Q: What chemical problem does this site pose for a binder?

A: The target, an antibiotic biosynthesis monooxygenase from an unclassified Novosphingobium, presents helices bearing both acidic and basic side chains beside largely nonpolar strands. A binder, here a nanobody, must pair with the charges while fitting the greasy surface next door. All structures and binding outcomes here come from computation, not measurement.

Q: These are the sequences, numbered sequentially along each chain.

Target: MITEIATITVAAGSEEAFEVAMRNGGIAHLQACPGVGAVRFGRGVEDPSKFAFVVEWESLEAHGAVRDLESFRAFRAAMGTMTVGGAMEHFTLS

Starting nanobody: DVQLQESGGGLVQAGGSLRLSCAASGSLSNFFMVGWWRQAPGKEREFVARITVGGTTDLADSVKGRFTISIDSAENTLALQMNRLKPEDTAVYYCFADFFYRYWGQGTQVTVSS

Predicted complex (target, then binder):
């Protein structure tokens, strides 16, 4: 298992729409991907335009393989075009 | 904001080789995965090859053993070495880079004559 820690910054004014889109479908689509475990999602405290995704994956290969699958495409579609930046890294956490 | 530009396409006889390159405006190591898709006339775009962060490669069954994908870190280019080309490899080849979104190049034409 590896842990993805990702942040996404959304365009000013899109914060509530993005959060609703994620909670009302987007996270469920991500959860439906094969090889995904726990998914945590939250809004930034210091910067409310920033959102965090903490996602458990079976492996980097599993994360890569889902990106052409319908469940991941649906997650990506829920994100829409609201994002203006971000970062993503993978860790082995204990 | 991510710019991808393919080069190296052209006309080649069956059995021949071509090497495609893709230059990126940012470091290729910043993407989760990079690779190639192709689209023949009247067909849907199809997967060819990819490299995922961490170095794992994957190729479509139709090109395994003939194509090799690599990153040239010094030149910050993604390459596709295509050997033993067949007429059915004729297509526009698109480089892609994938992170939160997928970015595409403009495409380069590969034509394999019989």
């Amino acid at each position: 298992m590896i842990t993805e820690i990702a942040t996404i910054t959304v365009a000013a004014g899109s914060e509530e729409a993005f959060e609703v889109a994620m909670r009302n479908g987007g996270i469920a689509h991500l959860q439906a991907c094969p090889g995904v475990g726990a998914v945590r999602f939250g809004r930034g405290v210091e910067d409310p335009s920033k959102f965090a995704f903490v996602v458990e994956w079976e492996s980097l290969e599993a994360h890569g393989a889902v990106r052409d699958l319908e469940s991941f495409r649906a997650f990506r579609a829920a994100m829409g075009t609201m994002t203006v930046g971000g970062a993503m890294e993978h860790f082995t956490l204990s | 904001d991510v710019q991808l530009q393919e080069s190296g396409g052209g006309l080649v006889q069956a059995g021949g080789s071509l090497r495609l390159s893709c230059a990126a405006s940012g470091s290729l190591s910043n993407f989760f995965m990079v690779g190639w898709w192709r689209q023949a006339p009247g067909k849907e775009r199809e997967f060819v090859a990819r490299i995922t962060v961490g170095g794992t490669t994957d190729l479509a069954d139709s090109v395994k053993g003939r194509f090799t994908i690599s990153i040239d870190s010094a030149e910050n280019t993604l390459a596709l070495q295509m050997n033993r080309l067949k007429p059915e490899d004729t297509a526009v080849y698109y480089c892609f880079a994938d992170f939160f979104y997928r970015y595409w190049g403009q495409g380069t034409q590969v034509t394999v004559s019989s």

The first variant changes F to L at position 32 in CDR1 and Y to N at position 101 in CDR3. What happens?

A: Predicted affinity is much higher, and this becomes the parent sequence. F32 lies against the target's L60, H63, G64, R67, M88 and H90; the smaller leucine keeps only L60 and H63. N101 gives up tyrosine's hydrogen bonds to target G80 and T83 and just grazes R76. Meanwhile, binder M33 gains target D68, and binder T52 gains G64. Less bulk may let the loops settle better, but neither mutation can take the credit alone.

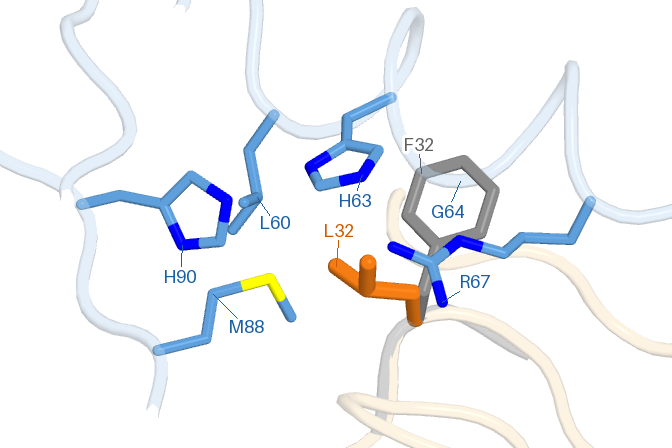
F to L at position 32 near target L60, H63 and R67, with the old binder overlaid on the new pose, old side chain gray, new orange and target residues blue. Dashes in these pictures mark polar contacts in a single prediction; the text counts only contacts that most of the models share.

Q: What about G to N at position 54 in CDR2, with D to L at position 98 in CDR3?

A: Predicted affinity is much lower, and no reliable pose emerges. G54 only brushes target E61, but D98 forms salt bridges with target R67 and R76. Leucine cannot balance those arginines, a plausible cause, though the asparagine may contribute.

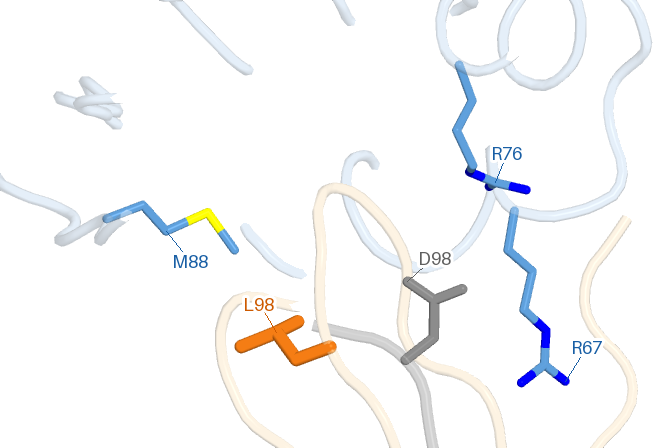
D to L at position 98, with target R67, R76 and M88.

Q: And M to Y at position 33 in CDR1, with D to Y at position 98?

A: This gives much lower predicted affinity and an uncertain pose. Flexible M33 rests on target R67 and D68, beside D98's salt bridges. The tyrosines remove a negative charge and probably crowd this spot.

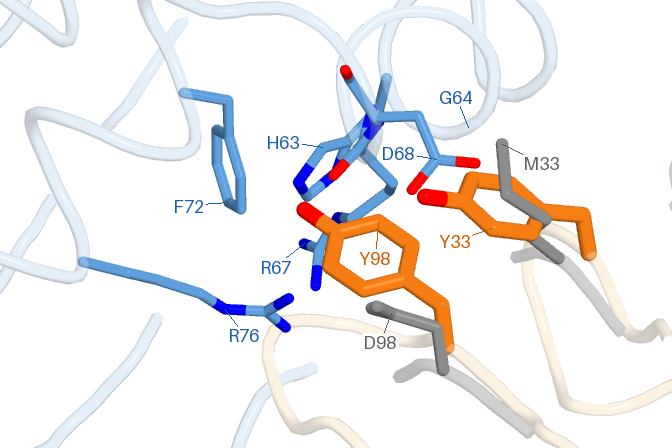
M to Y at position 33 and D to Y at position 98, overlaid on the earlier pose near target R67, D68 and R76.

Q: How does L to I at position 32 fare?

A: Predicted affinity is much lower. Isoleucine keeps target H63 but trades L60 for R67 and M88, while binder M33 loses D68. The side chains are isomers, so shape seems to matter: isoleucine branches closer to the backbone.

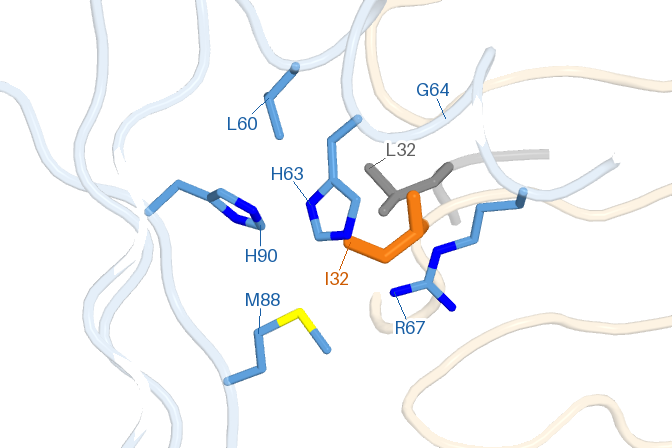
L to I at position 32, with target L60, H63, R67 and M88.

Q: What about F to L at position 100 in CDR3?

A: Predicted affinity is higher, and the mutation joins the parent sequence. Leucine retains the backbone hydrogen bond to target R76 and the packing on G86 and A87, while exchanging I8 for M88. A compact aliphatic side chain may sit more comfortably on this strand than a ring.

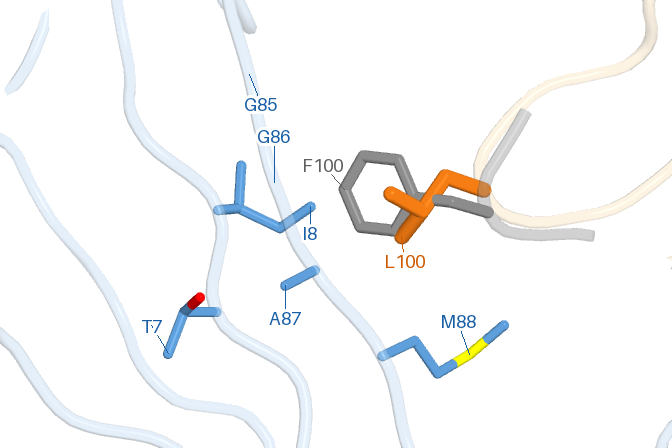
F to L at position 100, with target I8, G86, A87 and M88.

Q: And L to T at position 32, with V to M at position 53 in CDR2?

A: The pair has much lower predicted affinity, with no dependable pose. Binder L32 and V53 both lean on target L60. A small polar threonine and a longer methionine could each spoil that hydrophobic cluster.

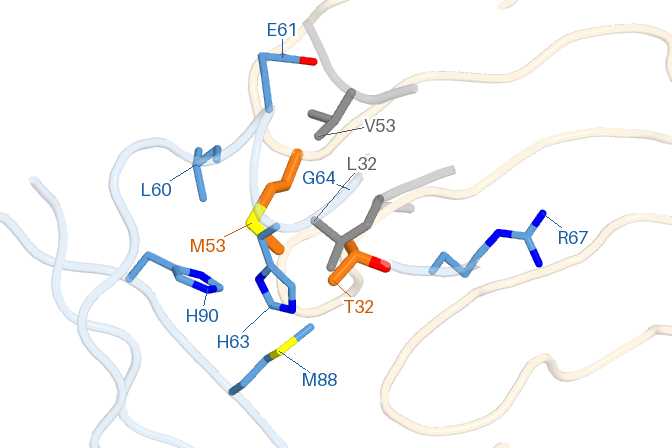
L to T at position 32 and V to M at position 53, with target L60, H63 and R67.

Q: What does L to Y at position 100 do?

A: It makes predicted affinity much lower. Tyrosine leaves target G86 and A87 for a pocket lined by A6, I8, F53, F75 and M79, and hydrogen bonds to E4. The pose shifts: binder M33 loses target D68, and binder T52 loses G64 and A65. Reaching inward apparently costs more along the helix than it earns.

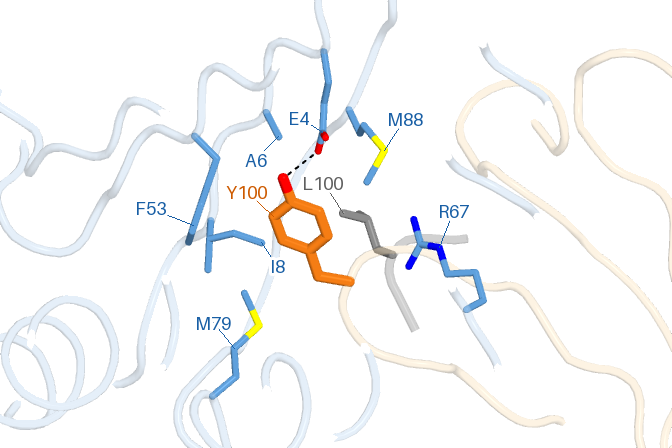
L to Y at position 100, with target E4, I8, F53 and M79.

Q: How about T to H at position 56 in CDR2, with D to L at position 98?

A: Predicted affinity is much lower, and the placement is unreliable. The variant replaces the threonine that hydrogen bonds to target E61 and the aspartate that pairs with R67 and R76. Losing the charge is a likely cause, but histidine's share is unknown.

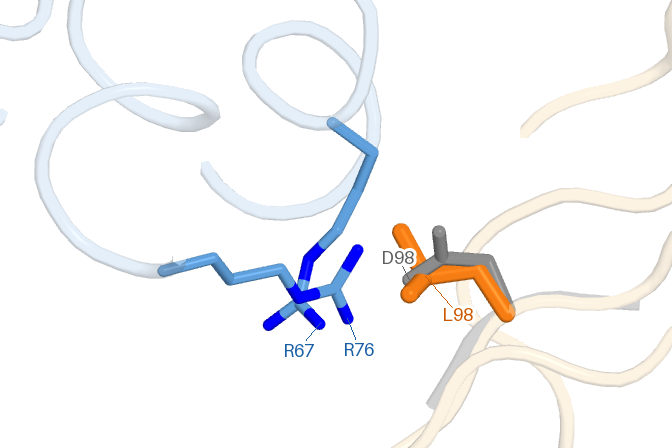
D to L at position 98, overlaid on the earlier pose beside target R67 and R76.

Q: And T to P at position 52 with G to L at position 54, both in CDR2?

A: Much lower predicted affinity results, without a trustworthy pose. T52 fits against the target's small G64 and A65, and G54 skims E61. Proline restricts the backbone and leucine adds bulk, so either could distort this loop.

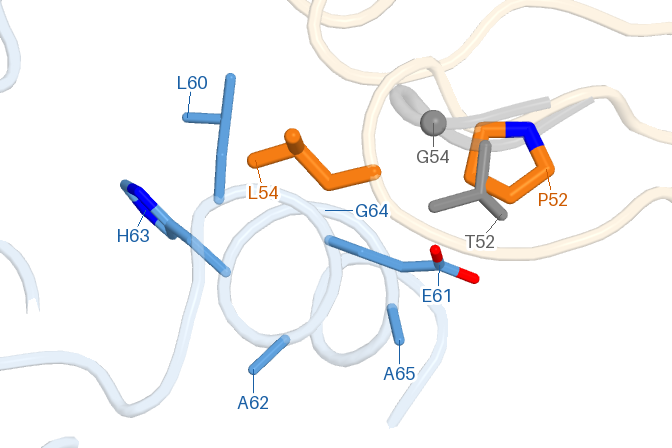
T to P at position 52 and G to L at position 54, overlaid on the earlier pose near target E61, G64 and A65.

Q: What about G to P at position 54 alone?

A: Predicted affinity is lower. Glycine's faint touch on target E61 gives way to no consistent contact. That small change explains little; the loop may need backbone angles that glycine allows.

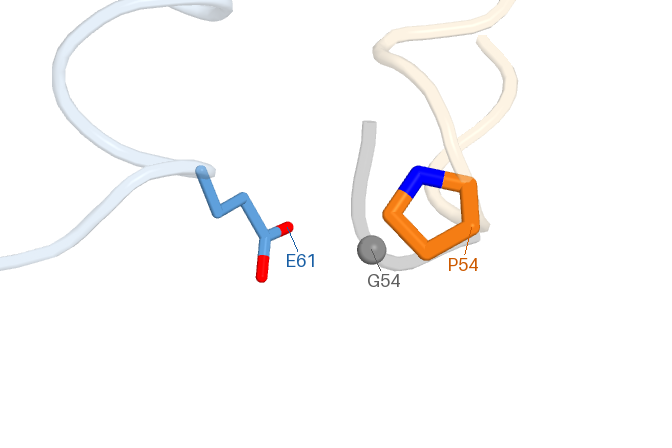
G to P at position 54, with target E61.

Q: What comes of F to I at position 99 with L to F at position 100, in CDR3?

A: Predicted affinity ends up much lower. I99 lies on target G86, A87 and M88 but lacks F99's backbone hydrogen bonds to R67 and R76. F100 enters the pocket around target F53, F75 and M79, and the pose shifts, pulling binder L32 off target L60. Earlier designs carry F100 without this deep insertion, so the combination may be responsible.

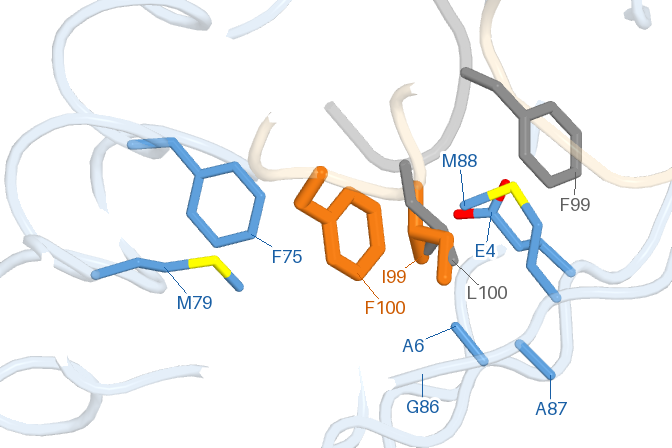
F to I at position 99 and L to F at position 100, with target F75, M79, G86 and M88.

Q: And L to M at position 100?

A: Predicted affinity is about the same, so leucine stays. Methionine preserves the backbone hydrogen bond to target R76 and the packing on G86, A87 and M88, and adds I8. A flexible nonpolar chain of similar size seems to do the same job.

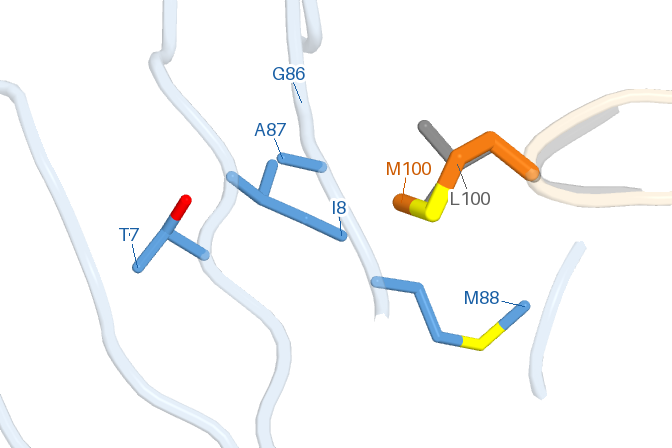
L to M at position 100, with target I8, G86, A87 and M88.

Q: How does L to Y at position 32 fare?

A: Its predicted affinity is much lower. Tyrosine hydrogen bonds to the backbone of target L60 and G64 and spreads over H63, R67, M88 and H90. However, binder M33 loses D68, and binder T52 loses G64 and A65. The ring may prop its neighbors away from the helix.

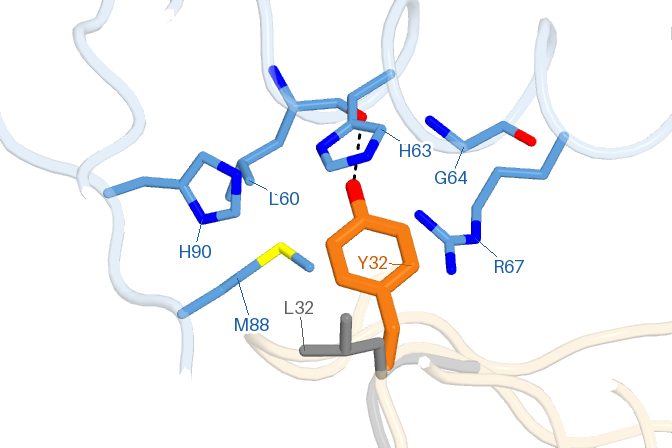
L to Y at position 32, with the old binder overlaid on the new pose near target L60, G64 and R67.

Q: What about G to D at position 54 with L to Y at position 100?

A: Together they give much lower predicted affinity. D54 meets target L60 instead of E61, and Y100 again enters the pocket by E4. As the pose shifts, binder R50 loses its salt bridge to target D68, and binder M33 loses R67 and D68. Tyrosine alone is costly, so aspartate's effect is unclear.

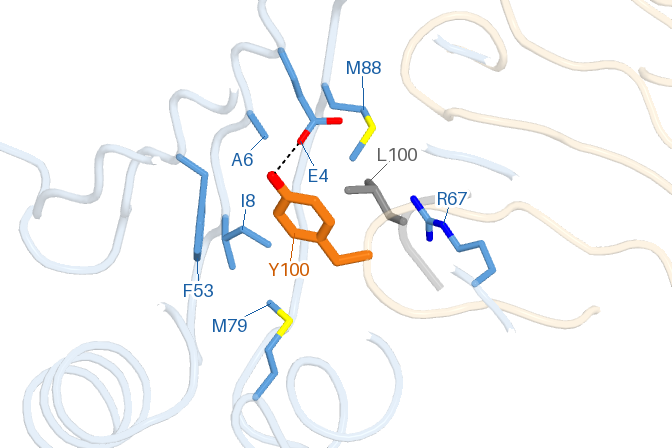
L to Y at position 100, with target E4, A6, F53 and M79.

Q: And V to I at position 53 with L to P at position 100?

A: Predicted affinity is much lower here. I53 keeps target L60 and adds H63. Proline still covers G86, A87 and M88, but the backbone hydrogen bond to R76 disappears. The pose moves, bringing binder R50 near the like-charged target R67. Proline's rigidity may be to blame, though it is not isolated.

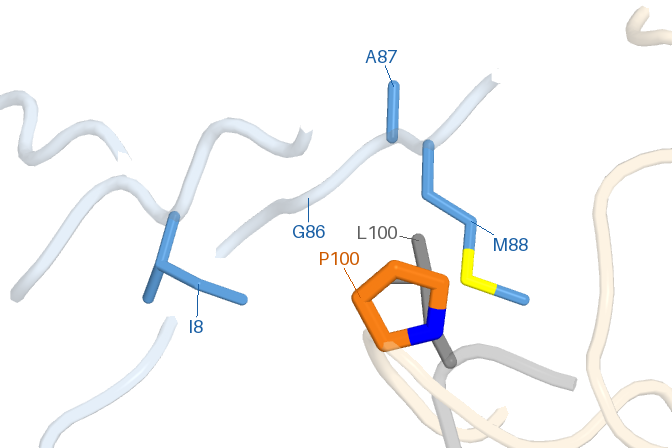
L to P at position 100, with target G86, A87 and M88.

Q: What does G to I at position 54 do?

A: It leaves predicted affinity much lower. Isoleucine reaches target L60 where glycine grazes E61, but binder T52 loses G64 and A65, and binder M33 loses D68. The new hydrophobic contact seems not to repay the disturbance to the loop.

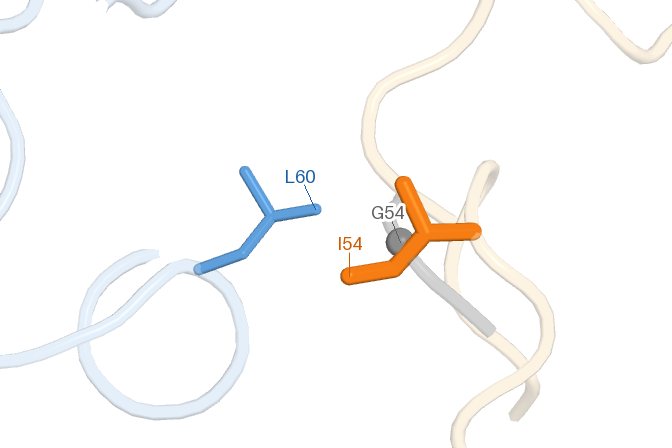
G to I at position 54, with the old binder overlaid on the new pose beside target L60.

Q: And L to A at position 32?

A: Predicted affinity is much lower. Alanine loses target L60 and H63 and touches only R67. The pose shifts, and binder D98 stops packing against that arginine. A methyl group is probably too short to do leucine's job.

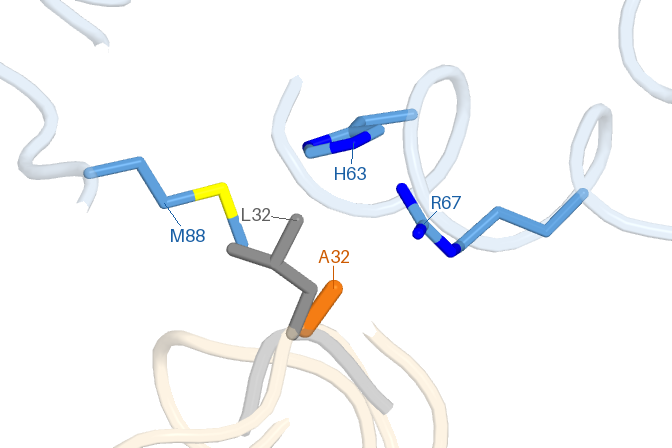
L to A at position 32, with the old binder overlaid on the new pose near target H63, R67 and M88.

Q: How about V to P at position 53 with L to Y at position 100?

A: This variant has much lower predicted affinity and no convincing pose. It replaces the valine on target L60 and the leucine on G86, A87 and M88. Tyrosine's bulk could suffice to explain it, and proline may also bend CDR2.

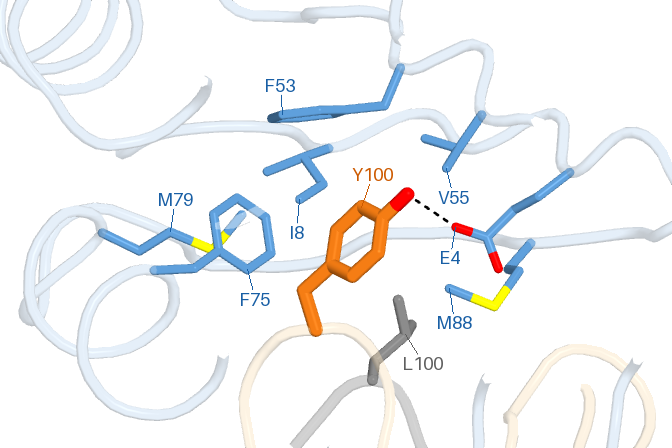
L to Y at position 100, with target E4, F53, F75 and M79.

Q: And L to I at position 32 with G to T at position 54?

A: Predicted affinity is much lower. I32 keeps target L60 and H63 and adds R67, while T54, unlike glycine, has no steady contact. Binder M33 and T52 lose their hold on D68, G64 and A65. Since isoleucine is costly even with L60 retained, the fit of its neighbors may matter more.

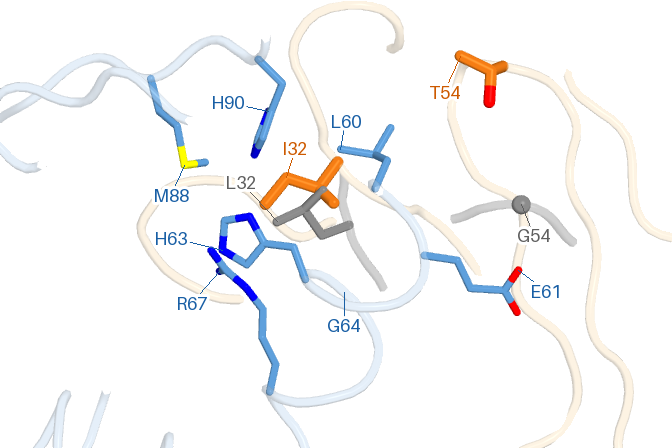
L to I at position 32 and G to T at position 54, with target L60, E61, H63 and R67.

Q: Which design comes out best overall?

A: The one carrying F to L at position 32, F to L at position 100 and Y to N at position 101. Its modelled interface is confident, and its predicted affinity is much higher than the starting nanobody's.

Final nanobody: DVQLQESGGGLVQAGGSLRLSCAASGSLSNFLMVGWWRQAPGKEREFVARITVGGTTDLADSVKGRFTISIDSAENTLALQMNRLKPEDTAVYYCFADFLNRYWGQGTQVTVSS

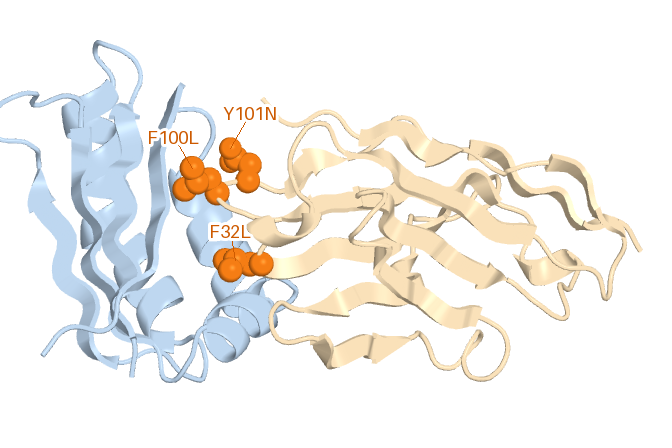
The final complex, with the target pale blue, the binder pale orange and side chains that differ from the start as orange spheres.

Q: What does this target want from a binder?

A: The predictions favor moderately sized nonpolar side chains around a charged center. Binder position 32 prefers leucine against target L60 and H63, with V53 alongside. Position 100 takes leucine or methionine on target G86, A87 and M88, and the backbone at 99 and 100 hydrogen bonds to the target's arginines.

The favored design pairs binder D98 with target R67 and R76, and binder R50 and R102 with target D68, although those binder residues are never changed singly. Along the helix, it keeps the binder's flexible M33, small T52 and hydrogen-bonding T56, with glycine at 54.

The predictions argue against bulkier, shorter or beta-branched residues at 32, replacing G54, pushing a ring deep into the pocket from 100, and probably removing the charge at 98. Extra contacts at one position tend not to pay when they lift M33 and T52 from their places on the helix.